User: The target is cytochrome c from a Pseudomonadota bacterium.

Target sequence: MRAIASKLLCTGLVAGIAGCAGETPPAPAPFEPVADVKQVMQAITIPASDAVWGVATKEPASDEEWLAIKNNALALAESGNLLLMNGRTIAGRAVGEEEEWRGYAKELIRTAVLAAEAAEARDLERILDAGDEIYNVCESCHQKYMPQPQPPEGTAEQAQ

Starting binder: MDEEELAKRFGKADFKVRKAYLAVLKLLMLKRKGNGEKREKVREILEEVIEELDPEDEDRKFIEELLEELDE

This is the structural model for those sequences.
Amino acid sequence: MRAIASKLLCTGLVAGIAGCAGETPPAPAPFEPVADVKQVMQAITIPASDAVWGVATKEPASDEEWLAIKNNALALAESGNLLLMNGRTIAGRAVGEEEEWRGYAKELIRTAVLAAEAAEARDLERILDAGDEIYNVCESCHQKYMPQPQPPEGTAEQAQ
Amino acid sequence: MDEEELAKRFGKADFKVRKAYLAVLKLLMLKRKGNGEKREKVREILEEVIEELDPEDEDRKFIEELLEELDE
């Protein structure tokens, strides 16, 4: 006797599939930026990197302080994802499509993740080394994308 | 070496200059933990930053003093 009476019967050979073929939207722009590049730098990237580099001025003394550093390193990494969003421009130049711009953003993410991992491990020397790698990425990107032969007010440099 | 002054200058410095202060701050912190830091690497960073600054720059003068103190 097959207890297949529960047969589910898959009577679901009905309409279920038709709905999926309906209006498949084009997926050209899943997200729209709220902040431009300078605002991302000022609102997120600078405060987060300052917190990570600040370890060199004061060693974290508690789990809470290490967690705060880790959270800032994660915010720094996510700011790199924000730089990769569609439609990124600097002075009308569509930098978001450039391989070099995207390369720097990805390096920011990679190095910020190293800092987050170092903070998770409470490893002072590792987070200081990660801070150096982060600095080098910021410097390289600024040299390419912030053409300031004389950085006067340092607005872009403070943006890092 | 005045660590309080270093930390203050690091917080205010233009990005290029911050590299010098960060390098010295890291050296001092690691020495306190018993980790020998590569003083020569720090010297190279300070010299590089000095070369990029105007001779009258106030940070340059301070960094030149740090460079002299590095040999103590």

Advisor: All structures and binding effects here are predictions and may be mistaken.

User: Say whether editing the binder with F15M, R18Y and N35L raises binding.

Advisor: It doesn't; predicted binding is flat, so the start remains the running best. In helix 2, M15 keeps the target's Y135 but gives up the ring's wider reach, including W53, C138 and E139. Y18 trades a salt bridge to target D50 for contact with W53 and Y135, while loop residue L35 meets target E125. Gains and losses may cancel.

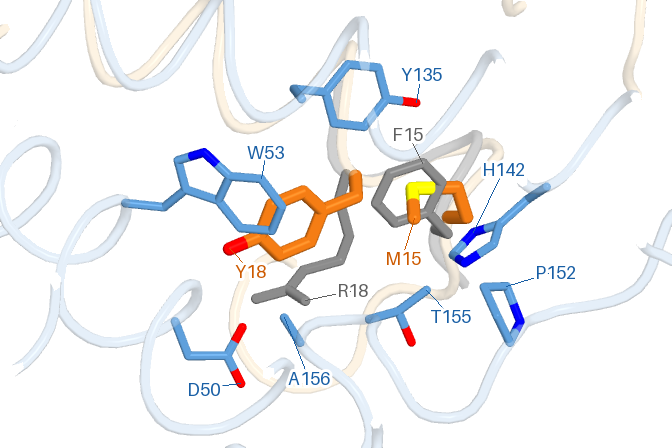
F15M and R18Y near target D50, W53 and Y135, with old side chains gray, new ones orange and target residues blue. Each close-up shows one of several predicted models, with close polar atoms joined by dashes; the text goes by what most predictions agree on, which may be fewer bonds.

User: Any binding penalty from G11F with K26H?

Advisor: None; the prediction is a bonus, and this mutant becomes the running best. F11 puts a ring against target D50 and T57, where glycine in helix 1 offered no side chain. In helix 2, H26 stays against target L128 and replaces lysine's salt bridge to D132 with a hydrogen bond. The added surface may help, though neither edit is tested alone.

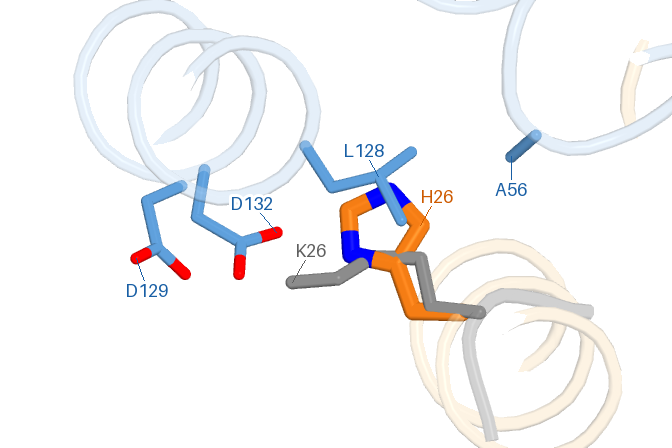
K26H beside target L128, D129 and D132.

User: Could M29V with E52K weaken the interaction with the target?

Advisor: Unlikely; the pair should strengthen it, and both edits join the running best. In helix 2, V29 keeps target A56, L124 and L128 while dropping methionine's contacts with V55, K58 and E59. A compact hydrophobic group may suit that nonpolar patch. Binder position 52, in helix 3, has no lasting target contact either way, but could still contribute.

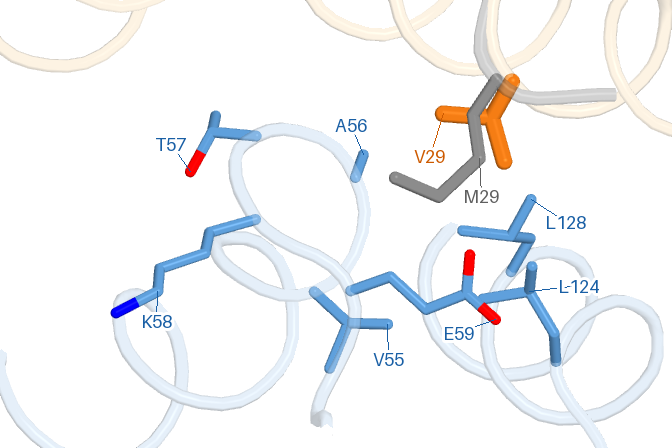
M29V among target A56, E59, L124 and L128.

User: Say whether L22N with E37K improves binding.

Advisor: It doesn't; predicted binding falls sharply. The binder's L22, in helix 2, rests against target W53, whereas N22 hydrogen-bonds to D132. That bond probably cannot repay the loss of a hydrophobic partner for the tryptophan. Binder loop position 37 stays clear of the target.

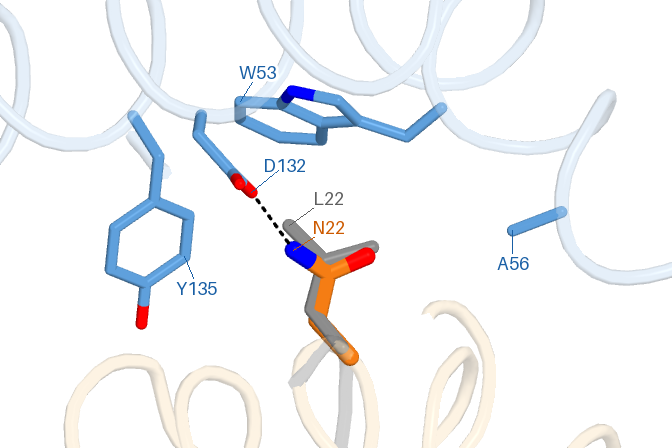
L22N near target W53 and D132.

User: Is there a binding cost to K8L, K12M and L22N?

Advisor: Yes, a large predicted cost. The mutant cannot be placed reliably, so its contacts are unknown. In helix 1, K8 had no stable target contact and K12 only grazed target A156 and E157. Losing the leucine against target W53 is again the likeliest cause.

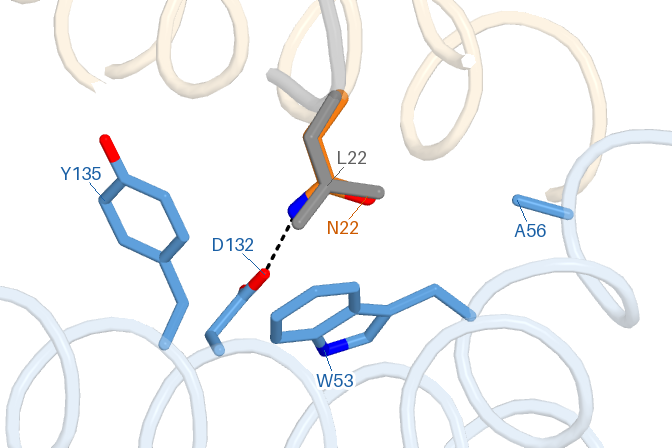
L22N with target W53, A56, D132 and Y135.

User: Could K19M, L30N and N35R weaken the interaction?

Advisor: Yes, they likely weaken it greatly. In helix 2, M19 keeps target Y135 but loses the salt bridge to E139, and N30 gives up leucine's contacts with E125 and L128. R35 gains a salt bridge to target E125, but the binder shifts and its K38 parts from target D129. Either helix edit could be responsible.

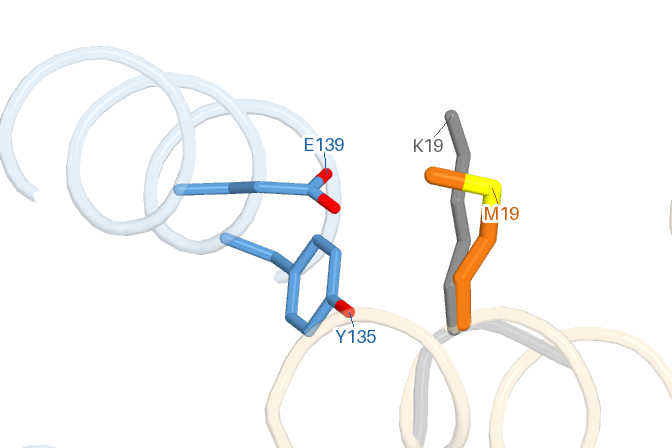
K19M beside target Y135 and E139.

User: Do K16L and E65R raise binding?

Advisor: They don't; they lower it in the prediction. Position 16, in helix 2, only brushes target Y135 with either side chain, and position 65, in helix 4, is off the interface. The binder's K19 loses a backbone hydrogen bond with Y135, but the contacts offer no clear explanation.

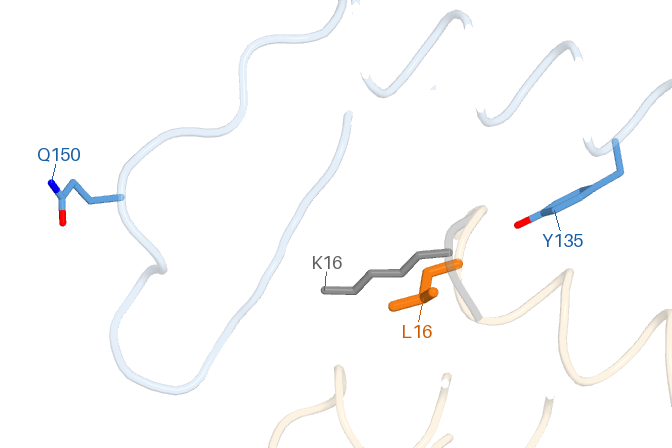
K16L with target Y135 and Q150.

User: Any penalty from L25G with E47L?

Advisor: Yes, a predicted binding penalty. L25, in helix 2, lightly touches target A56 and T57, while glycine only skims A56. The binder shifts, separating its F11 from target T57 and its K33 from target E59. Glycine may loosen the helix as well as remove bulk. Position 47, in helix 3, makes no lasting target contact.

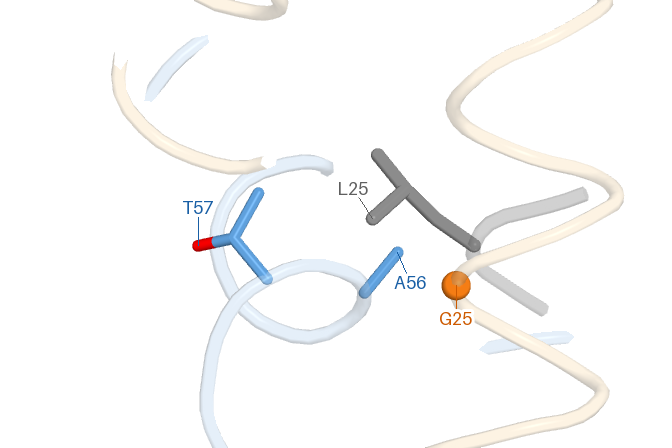
L25G beside target A56 and T57.

User: Could K16L, R18K and K33Q loosen the interaction?

Advisor: Unlikely; they should tighten it, and all three enter the running best. In helix 2, K18 keeps the salt bridge to target D50 and adds contact with W53, plausibly because lysine offers both a charge and a flexible hydrocarbon stem. Q33 gives up the salt bridge to target E59, and L16 still just brushes Y135. Elsewhere, binder L25 settles against target A56, and binder F15 exchanges target W53 for H142. Credit belongs to the set.

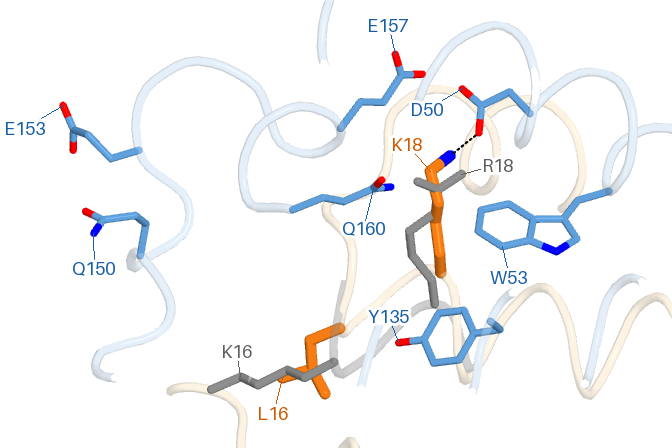
R18K and K16L with target D50, W53 and Y135.

User: Say whether K8L with L25G increases binding.

Advisor: It doesn't; predicted binding drops steeply. G25 loses leucine's firm contact with target A56 and T57. The binder shifts, and L8 meets target P147 and P149, but helix 1 loses its contacts through A7, F10 and F11 with target T57, W53 and D50, respectively. The prolines appear to be a poor substitute.

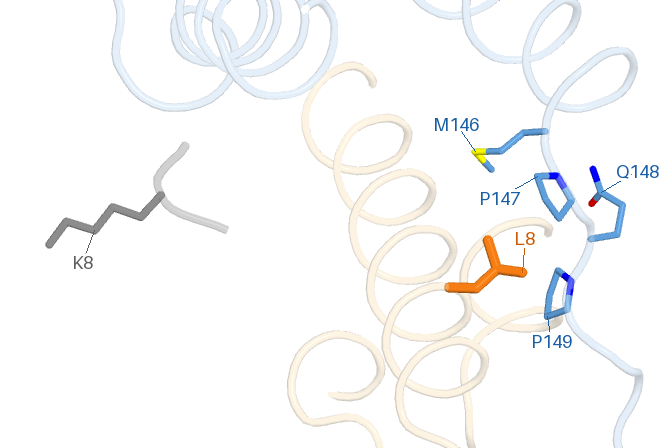
K8L near target P147 and P149, with the old binder laid onto the new pose.

User: Does L22N with L28T carry a binding penalty?

Advisor: Yes, a heavy one is predicted, and no dependable bound arrangement emerges. L28, in helix 2, had no stable target contact, though it may support the fold. Replacing L22 again takes a nonpolar partner away from target W53.

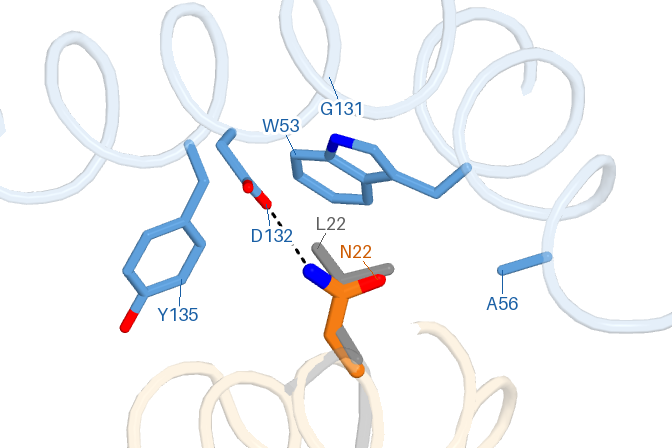
L22N with target W53, G131 and D132.

User: Could K12M with L22N weaken the interaction?

Advisor: Yes, it likely weakens it severely, and the binder's placement is again uncertain. Its K12 makes no lasting target contact, whereas its L22 lies against target W53. L22N is never tested alone, but its poor showing with varied companions points to that leucine.

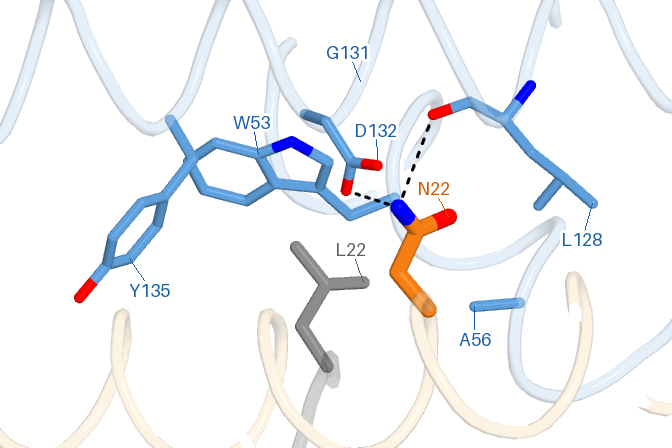
L22N with target W53, L128 and Y135.

User: Say whether F15G with L16Y boosts binding.

Advisor: It doesn't; predicted binding is far lower. G15 preserves the backbone hydrogen bond with target Y135 but loses the ring's contacts with Y135, C138, E139, H142 and Q160. Y16 only grazes Y135. Methionine at binder position 15 was tolerated alongside R18Y, so hydrophobic bulk may matter more than the ring itself.

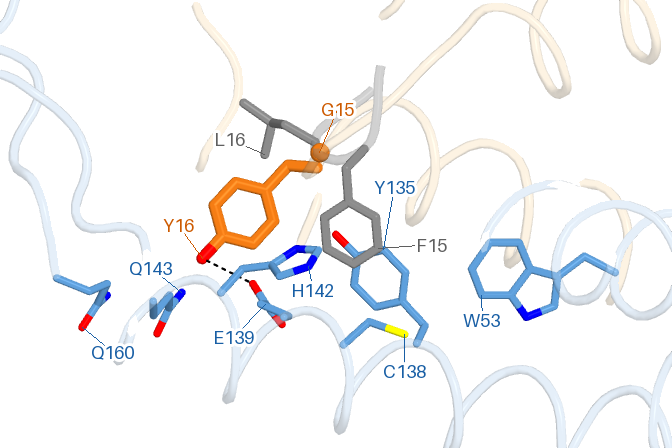
F15G and L16Y near target Y135, C138, E139 and H142.

User: Any binding cost from K8L, L25G and F62R?

Advisor: Yes, a large one is expected. As with K8L and L25G alone, the binder shifts toward target P147 and P149, and G25 no longer presses against A56 and T57. Position 62, in helix 4, stays off the interface, and arginine there brings no evident rescue.

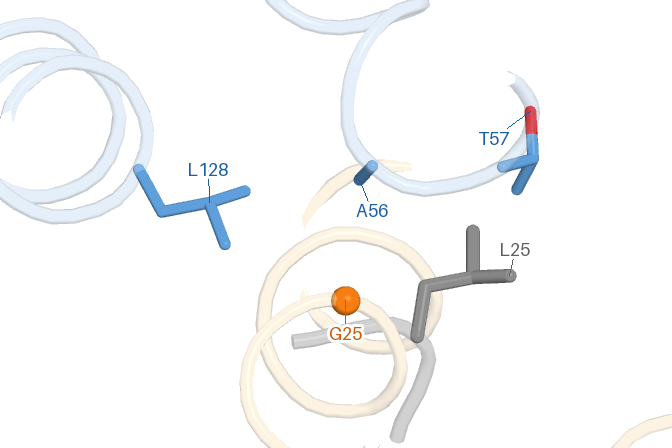
L25G near target A56, T57 and L128.

User: Could A7N with D14F weaken the interaction?

Advisor: Yes, it likely weakens it a great deal, leaving no trustworthy model of the complex. A7, in helix 1, sat against target T57, where asparagine may fit poorly. D14, in the following loop, only skimmed target A159 and might help cap helix 2. Both explanations are tentative.

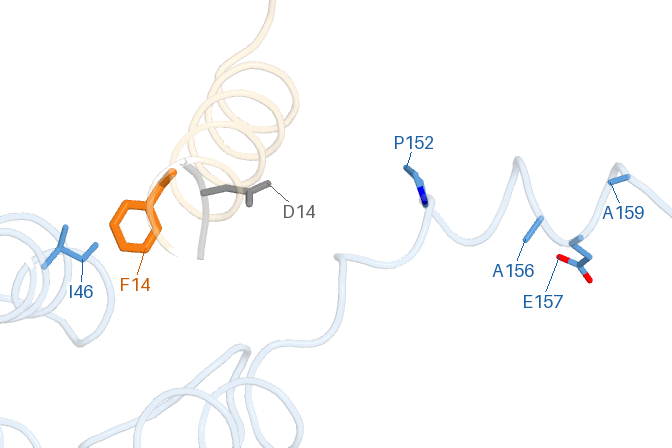
D14F with target A156, E157 and A159.

User: Do F11G and H26K raise binding?

Advisor: They don't; predicted binding is about level, and the running best stands. G11 loses contact with target D50, G54 and T57, but binder F10 now reaches T57. K26 keeps target L128 and forms salt bridges to D129 and D132, which may compensate. This reverses an earlier favorable pair, so that benefit seems to depend on the surrounding sequence.

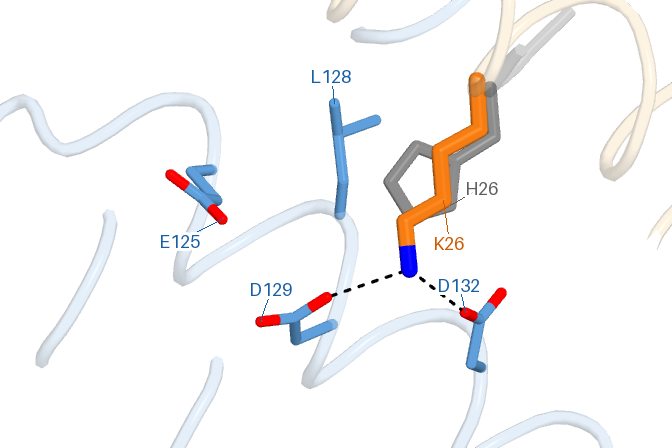
H26K beside target L128, D129 and D132.

User: Which design is best overall?

Advisor: The one carrying G11F, K16L, R18K, K26H, M29V, K33Q and E52K. Its predicted binding is far better than the start's, with a confidently modelled interface.

Final binder: MDEEELAKRFFKADFLVKKAYLAVLHLLVLKRQGNGEKREKVREILEEVIEKLDPEDEDRKFIEELLEELDE

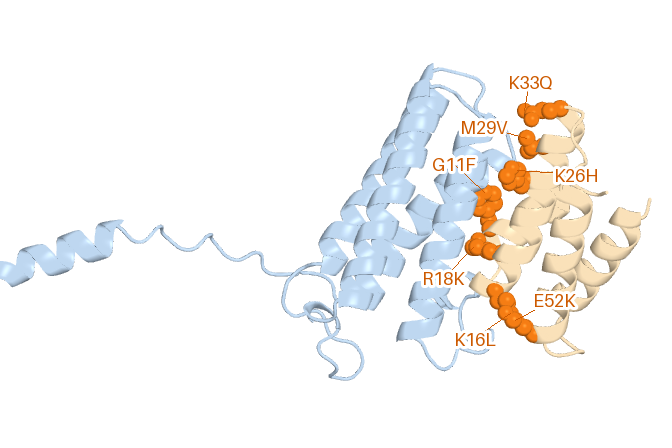
The whole final complex, with the target pale blue, the binder pale orange and side chains that differ from the start as orange spheres.

User: What does this target want from a binder?

Advisor: The predictions favor a hydrophobic face on binder helix 2: a bulky side chain at 15 against target Y135 and C138, leucine at 22 against W53, leucine at 25 against A56 and T57, and compact valine at 29 against A56, L124 and L128. Helix 1 adds A7 against target T57 and F10 against W53.

Around that face, they favor partners for the target's acidic residues: lysine at binder position 18 for D50, lysine at 19 for E139, and histidine or lysine at 26 for D132. The binder's F11 and its salt bridge from position 33 appear dispensable in some settings.

They disfavor asparagine at binder position 22, glycine at 15 or 25, and the combinations that strip K19 and L30 or replace A7 and D14. Because the edits come in groups, these preferences are inferences, best supported at positions 22 and 25.